Q: A tyrosine sits among the loops that form the binding site on this target, the gliding motility lipoprotein GldH from Bacteroidota. The binder is an 84-residue minibinder.

The target sequence is: MRSLLTACVILLLFACDTSRVYDKNVQIKNAEWLYDEPLSFSITIQDTTDSYNMFINVRHSDMYAYNNLLMQMQTVFPDNTIQNDNIEVVLSEKGGEWTGNCIDNVCYNSVLIRSAFTFPEPGNYTFILSQNMRINPITEIMDVGVKIEKFDF

The starting binder is: DEREVSRLEQEYIRQVKRAAKALGIPGPIHFGWYVPIDDEERRRLRRIADELERAGHPELAELVRYYARYGDLDEYPREVARRR

Predicted complex (target, then binder):
Amino acid sequence: MRSLLTACVILLLFACDTSRVYDKNVQIKNAEWLYDEPLSFSITIQDTTDSYNMFINVRHSDMYAYNNLLMQMQTVFPDNTIQNDNIEVVLSEKGGEWTGNCIDNVCYNSVLIRSAFTFPEPGNYTFILSQNMRINPITEIMDVGVKIEKFDF
Amino acid sequence: DEREVSRLEQEYIRQVKRAAKALGIPGPIHFGWYVPIDDEERRRLRRIADELERAGHPELAELVRYYARYGDLDEYPREVARRR
Repeated sequence: MRSLLTACVILLLFACDTSRVYDKNVQIKNAEWLYDEPLSFSITIQDTTDSYNMFINVRHSDMYAYNNLLMQMQTVFPDNTIQNDNIEVVLSEKGGEWTGNCIDNVCYNSVLIRSAFTFPEPGNYTFILSQNMRINPITEIMDVGVKIEKFDF
Repeated sequence: DEREVSRLEQEYIRQVKRAAKALGIPGPIHFGWYVPIDDEERRRLRRIADELERAGHPELAELVRYYARYGDLDEYPREVARRR
């Protein structure tokens, strides 16, 4: 009876957030993101039948200078093929407020960049993000991350 | 170098944001990248520059007027460096 109750509690803890497959954020040193400092995010995928959503997380100061953050994402597939994508994260609307959730001069964004996709094969995927602004370094970007969660329609 | 120019541009933008907030100037001031400035935004930026100048910030007013004219700050830090 006691072992069964312990097992149930452990199972409940592991079941709390089964929709979130991956959520990793990297702190940008001194909030200065350089062209030659790409960020790497690796995930191992077993299930090729489920659909997923992918988000870019950005945490920035309210003193961030620009309306957007341009990035390049390189995806390394399990077979070592490579796909490159240009990504724009809009952080402010023209003439408007920050789009993120802002508390104490810090804003957090989780921006959907790809919806309802499947992984083509099981194995290791690596997502490599670089900043692609005309400005190097870009300052006041505090953290950048990748979140992947199951898409349930 | 190019990194120092980039840091300087963003520092000037932060100084504008702080000064405008301290003066109670309404509305956010965000410098666009790949966002065109229309005539209404250009007029708003010029009014902000006038307020900054009247409040004793002529160097910040110059930066805002530069942005209103050209729609970016790419050459502004180099122009400032040449004067020094």

How do the two meet?

A: The binder's first helix lies along the target's loops around M63 to Y66 and N136 to E140. A long binder loop after that helix runs past the target's A65, W98 and R134. All the structures and binding effects discussed here are predicted by computation, and none is measured. Each round edits the binder and compares the result with the parent sequence, meaning the best design so far.

Q: What does I13L/R14Y/D38Q/D72S do to the starting binder?

A: Computed binding goes down sharply. In the first helix, R14 forms a salt bridge with the target's E140 and a hydrogen bond to its T139, whereas tyrosine only rests against the target's M63. In the loop, Q38 gives up the salt bridge to the target's K94. L13 keeps the same neighbours, and position 72 stays off the interface. The lost charge pairs are the likely cost.

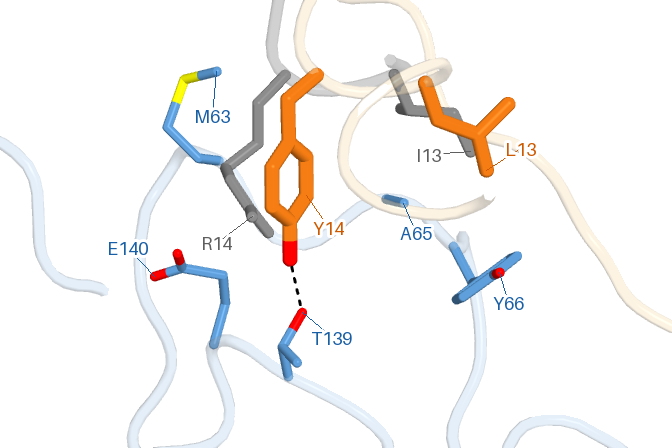
R14Y and I13L are shown with the target's M63, A65, Y66, T139 and E140, with old side chains in gray, new ones in orange and target residues in blue. Each close-up shows one of several predicted models, with close polar atoms joined by dashes; the discussion ignores those that don't recur across predictions.

Q: How about K17F/F31Q?

A: It ranks far worse, and the binder can no longer be placed reliably on the target. In the parent sequence, K17 lies against the target's M63, and the backbone of F31 hydrogen-bonds to that of the target's A65. Without a trustworthy structure, the contacts cannot say which edit is responsible.

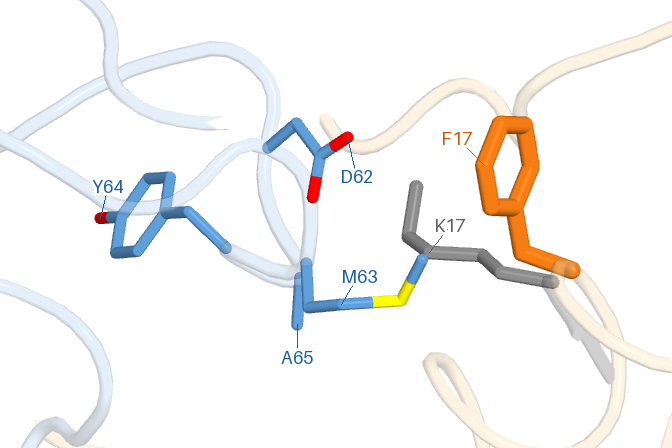
K17F, laid onto the earlier design's pose, is shown with the target's D62, M63, Y64 and A65.

Q: And S6D/H30N/G32P/Y34D?

A: Predicted affinity rises, and this becomes the parent sequence. D34 places a negative charge by the target's R134, making a salt bridge that tyrosine cannot. N30 keeps the histidine's contacts with the target's S92 and W98 and adds a hydrogen bond to its G96 backbone. In the helix, D6 extends its contact to the target's I135. P32 hardly meets the target but may stiffen the loop. The gain belongs to the edits as a group.

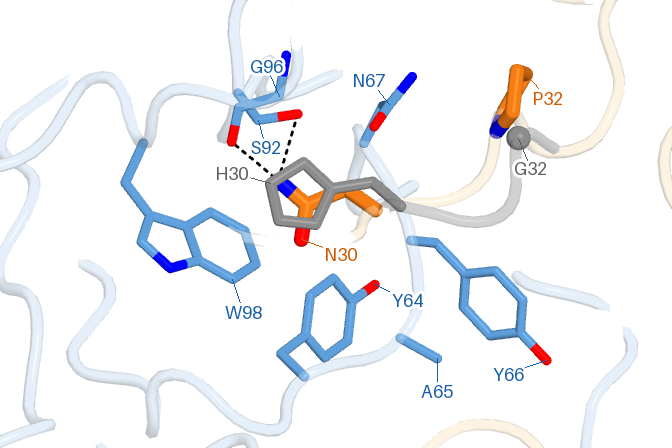
H30N and G32P are shown with the target's A65, Y66, N67, S92, G96 and W98.

Q: What comes of I13L/F31L?

A: The modelled interaction gets weaker. L13 still sits against the target's A65 and Y66, and L31 keeps the backbone hydrogen bonds to its A65 and N67. The binder's K17 loses a hydrogen bond to the target's D62 backbone, but the contacts at the edited positions offer no explanation.

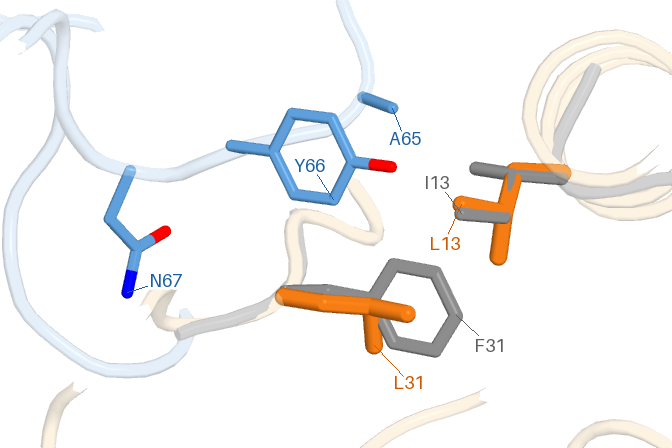
F31L and I13L are shown with the target's A65, Y66 and N67.

Q: P32G/D34Y restores two starting residues in the loop. What follows?

A: The pair is predicted to be damaging. Y34 touches the target's R134 and hydrogen-bonds to it, but a neutral ring cannot supply the salt bridge. Glycine may also loosen the loop. Since D6 and N30 are still present, at least one of P32 and D34 appears to contribute to the parent sequence's standing.

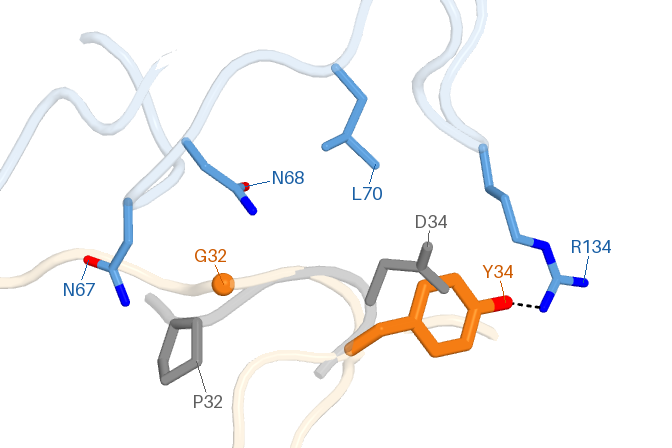
D34Y and P32G are shown with the target's N67, N68, L70 and R134.

Q: Where does A22E/W33P land?

A: It ranks better and is carried forward. W33 touches the target's Y66, M133 and I135 and hydrogen-bonds to its N68 and M133, while proline keeps only the Y66 contact. The binder's N30 now also rests against the target's A65 and Y66. Consecutive prolines may hold the loop in a useful shape, though E22, away from the interface in the first helix, could contribute too.

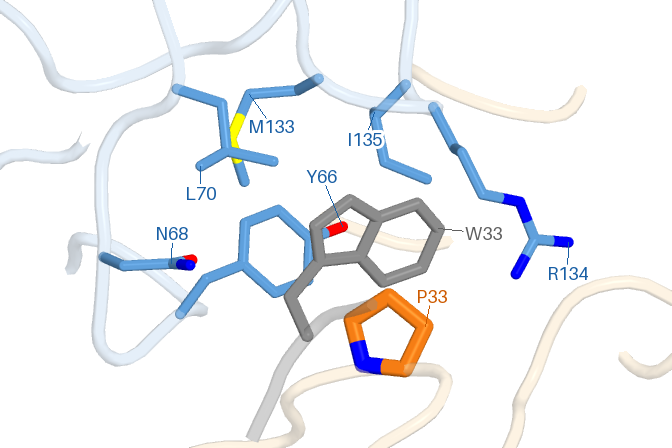
W33P is shown with the target's Y66, N68, M133, R134 and I135.

Q: What is the effect of R14A/D34M?

A: Predicted affinity falls a long way. Alanine still touches the target's M63 but has neither the length nor the charge to engage its T139 and E140. Methionine makes no lasting contact where D34 pairs with the target's R134. Losing salt bridges from both helix and loop plausibly accounts for the drop.

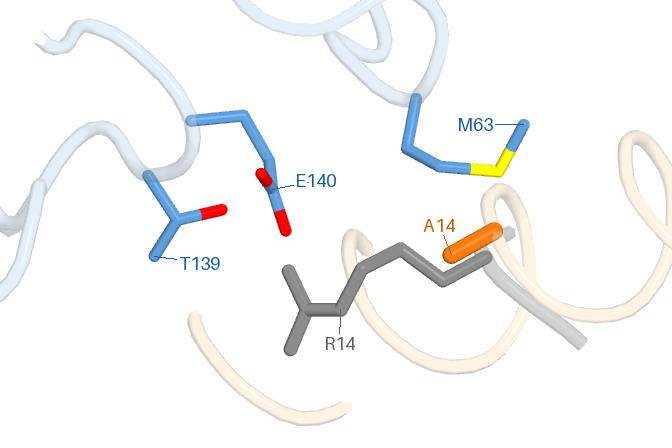
R14A is shown with the target's M63, T139 and E140.

Q: How does I13L/R18M/F31N/E41D fare?

A: Computed binding goes down steeply. M18 largely withdraws from the target's M63, and N31 loses the backbone hydrogen bond to its A65. The neighbouring binder residue N30 also lets go of the target's N67 and W98, suggesting a shifted loop. L13 adds contact with the target's Y66, and position 41, in the second helix, stays peripheral.

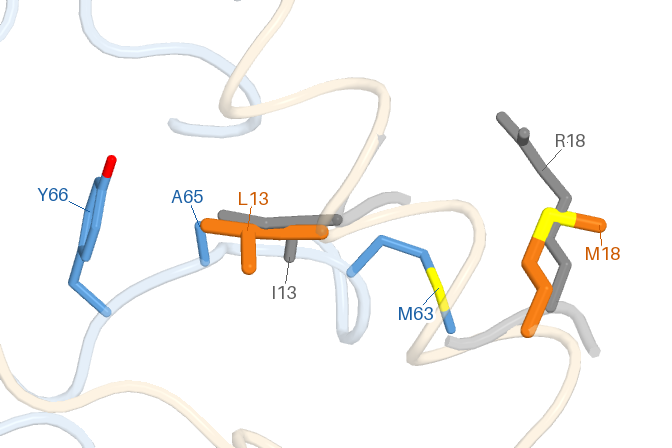
I13L and R18M are shown with the target's M63, A65 and Y66.

Q: What happens with R7K/P33I/E41D/D74P?

A: The modelled interaction gets much weaker. K7 keeps the salt bridge to the target's E32 but lies less closely against it. I33 reaches beyond the target's Y66 to its M133, R134 and I135, while the binder's N30 loses its hold on the target's A65 and N67. D41 remains marginal. P74 drops a salt bridge to the target's R134 and may distort the fourth helix, so several causes are possible.

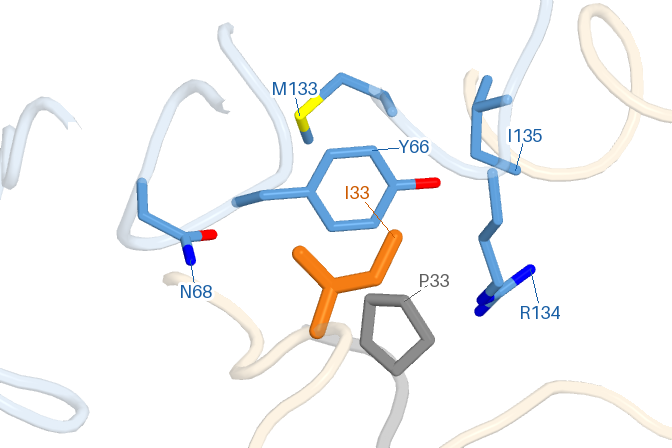
P33I is shown with the target's Y66, M133, R134 and I135.

Q: And E2K/R14W/K17R/D34G?

A: This set is predicted to be highly damaging. W14 hydrogen-bonds to the target's E140 without the charge pairing, and G34 has no side chain to offer the target's R134. K2 gains a hydrogen bond to that arginine's backbone, and R17 moves its hydrogen bond from the backbone of the target's Y64 to that of its D62. These neutral bonds seem to be poor compensation for the salt bridges.

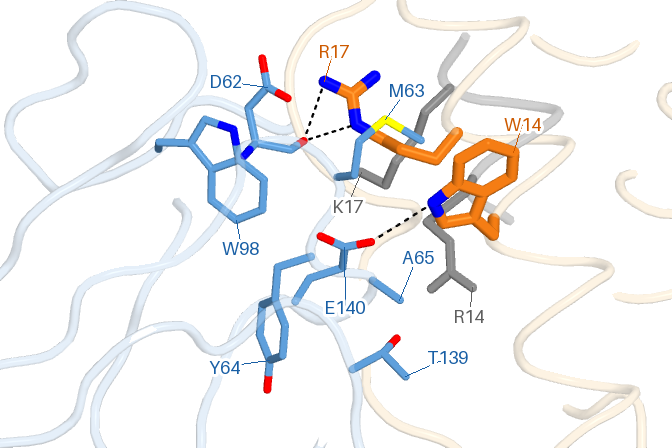
K17R and R14W are shown with the target's D62, M63, Y64, T139 and E140.

Q: What about D6S/D34A?

A: It ranks far below the parent sequence. Serine keeps the hydrogen bond to the target's N136 backbone but loses contact with its I135. Alanine cannot pair with the target's R134, and the binder's N30 slips from the target's A65, Y66 and N67. D34 may help seat the loop, although both edits remove an acid and either could matter.

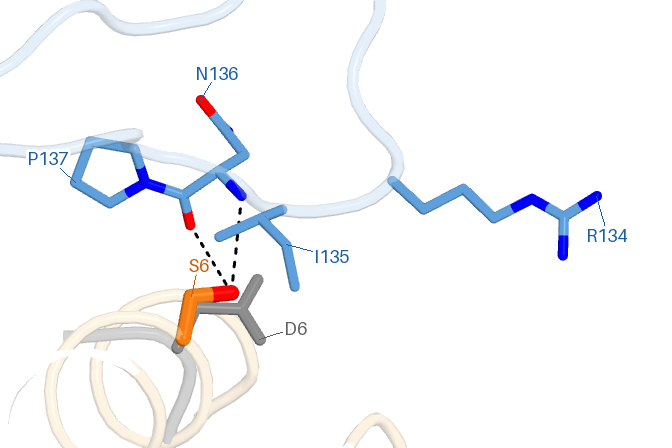
D6S is shown with the target's R134, I135, N136 and P137.

Q: How does P33I/D74E compare?

A: Computed binding goes down. I33 adds contact with the target's M133 and R134 and a backbone hydrogen bond to its N68, but the binder's N30 again leaves the target's A65. E74 touches the target's R134 without forming the salt bridge. Wider contact at position 33 may be worth less than the shape proline imposes.

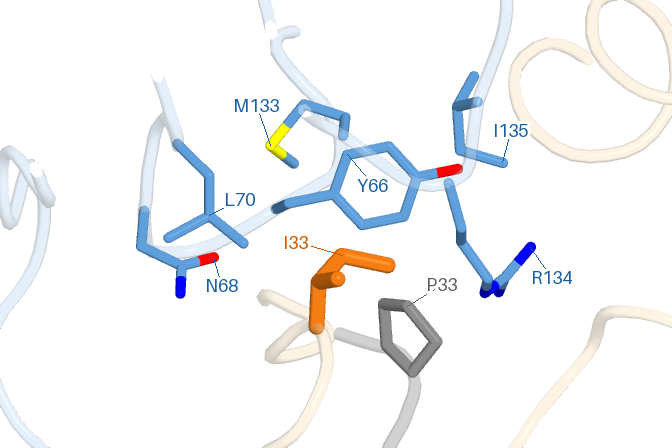
P33I is shown with the target's Y66, N68, M133 and R134.

Q: What does R3Y/F31P give?

A: Predicted affinity falls. Near the start of the first helix, tyrosine trades the salt bridge with the target's D36 for a hydrogen bond to its N136. P31 touches the target's Y66 but loses the backbone bond to its A65, and proline has no amide hydrogen to donate. Either loss could explain the result.

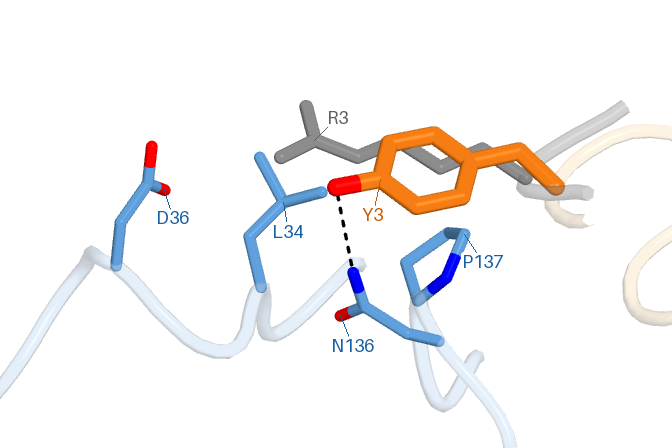
R3Y is shown with the target's L34, D36, N136 and P137.

Q: What is the result of P32G/P33W?

A: The modelled interaction gets far weaker. W33 spreads over the target's M133, R134 and I135, but G32 only grazes its N67, and the binder's N30 comes away from the target's A65 and Y66. With E22 still in place, this supports the inference that the proline pair helps by shaping the loop.

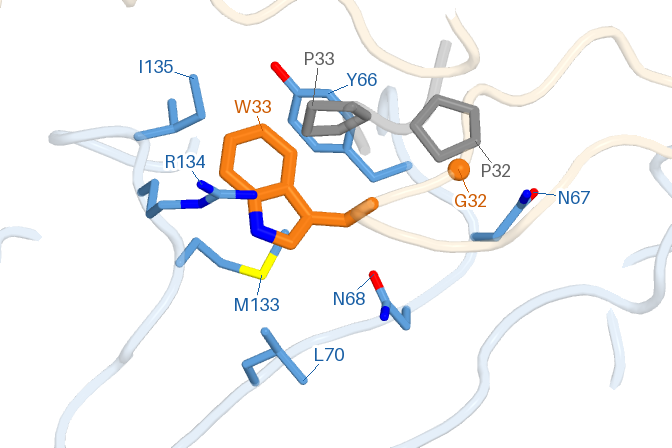
P33W and P32G are shown with the target's Y66, N67, M133, R134 and I135.

Q: And if D6S/P32G is applied?

A: Computed binding goes down by a wide margin. S6 again loses the target's I135, and G32 loosens the contact with its N67. The binder's P28 leaves the target's W98, and N30 leaves the target's A65 and Y66. A more flexible loop would fit these changes, but the serine's share is unknown.

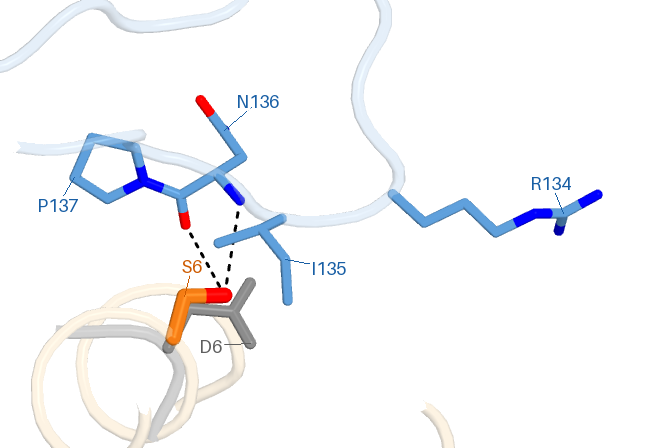
D6S is shown with the target's R134, I135, N136 and P137.

Q: What do the first-helix edits E9L/K21Y do?

A: They are predicted to be very damaging. Leucine cannot make the hydrogen bond that E9 forms with the target's Y66. K21 has a salt bridge to the target's D62 and a hydrogen bond to its N105, and tyrosine keeps neither. These polar partners appear to need polar side chains opposite them.

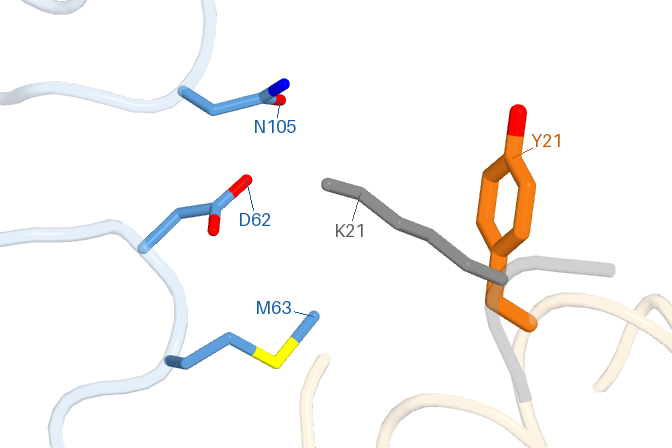
K21Y is shown with the target's D62, M63 and N105.

Q: How does R3N/K17H turn out?

A: Predicted affinity falls sharply. N3 hydrogen-bonds to the target's N136 but loses the salt bridge to its D36 and the contact with its L34. H17 stays against the target's M63 without bonding to its Y64 backbone. Both new side chains are shorter and largely uncharged, which probably suits this acidic surface less well.

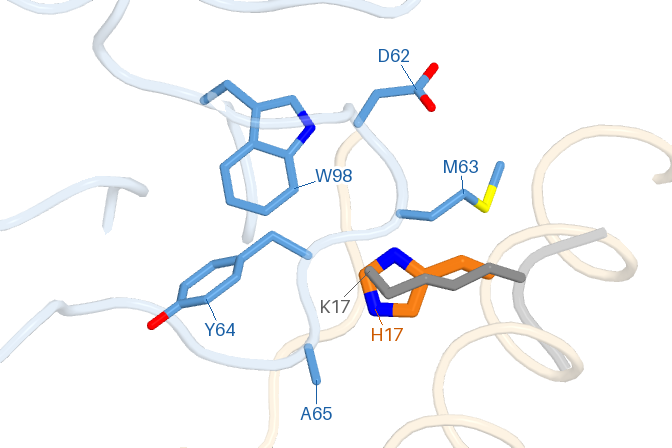
K17H is shown with the target's D62, M63, Y64 and A65.

Q: What about D38S/E41L?

A: It ranks much worse. Serine gives up the salt bridge from D38 to the target's K94, and leucine loses the faint contact that E41 has with the target's G95. The binder's D72 also loses a salt bridge to the target's R134. Removing negative charge near a target lysine is a plausible cause.

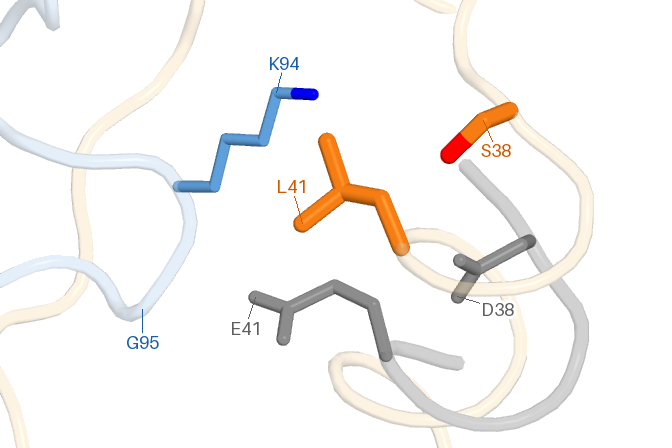
D38S and E41L are shown with the target's K94 and G95.

Q: What does E51R/P77I do?

A: It is predicted to be advantageous and becomes the parent sequence. Neither position, in the second and fourth helices respectively, has a lasting target contact before or after, and the binder's D74 even loses its salt bridge to the target's R134. The interface does not explain the gain. Replacing a helical proline might steady the binder's fold.

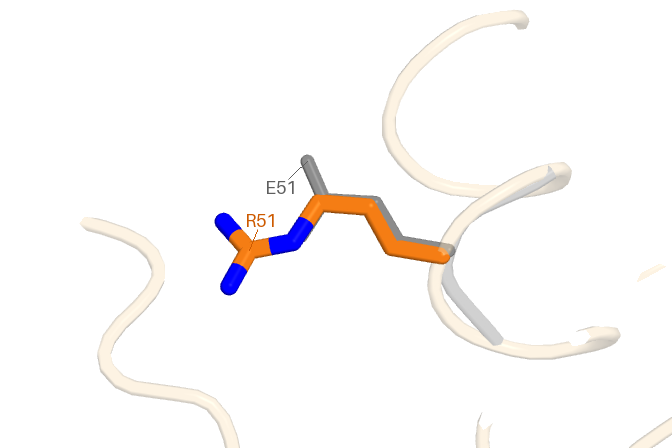
E51R is shown with no target residue close enough to be drawn.

Q: Which design is best overall?

A: The one from that last round, which carries S6D/A22E/H30N/G32P/W33P/Y34D/E51R/P77I. It ranks far better than the start, and its interface is predicted with confidence.

Its sequence is: DEREVDRLEQEYIRQVKRAAKELGIPGPINFPPDVPIDDEERRRLRRIADRLERAGHPELAELVRYYARYGDLDEYIREVARRR

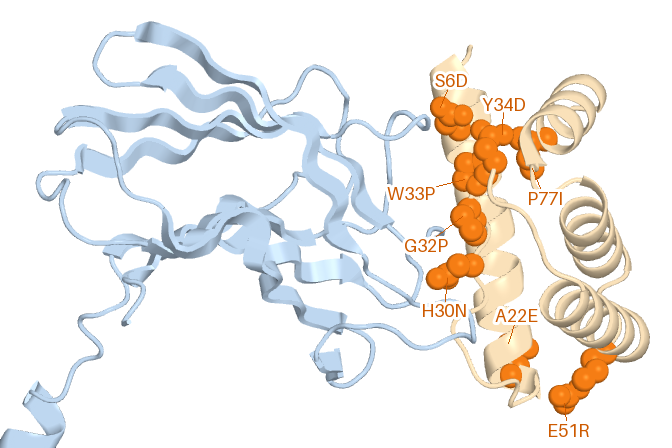
The final complex is shown with the target in pale blue, the binder in pale orange and the side chains that differ from the start as orange spheres.

Q: What does this target want from a binder?

A: Edits always come in groups here, so preferences at single positions are inferences. Along the first helix, the predictions favor long, positively charged side chains: R3 for the target's D36, R7 for its E32, R14 for its E140 and K21 for its D62, with K17 and R18 lying against its M63. Between them, D6 meets the target's I135 and N136, E9 bonds to its Y66, and I13 rests on its A65. Q10, never edited, bonds to the target's P137 and T139.

In the loop, the predictions favor N30 by the target's N67 and W98, F31 bonded through its backbone to the target's A65, prolines at 32 and 33, and an aspartate at 34 facing the target's R134. Keeping the acidic residues at 38 and 41 is also favored, although the final model shows no D38 salt bridge. The one from D74 appears dispensable.

The predictions argue against putting neutral or aromatic residues in place of the helix's charged ones or D34, putting glycine at 32, and replacing F31. They also disfavor a bulky residue at 33, even though it touches more of the target.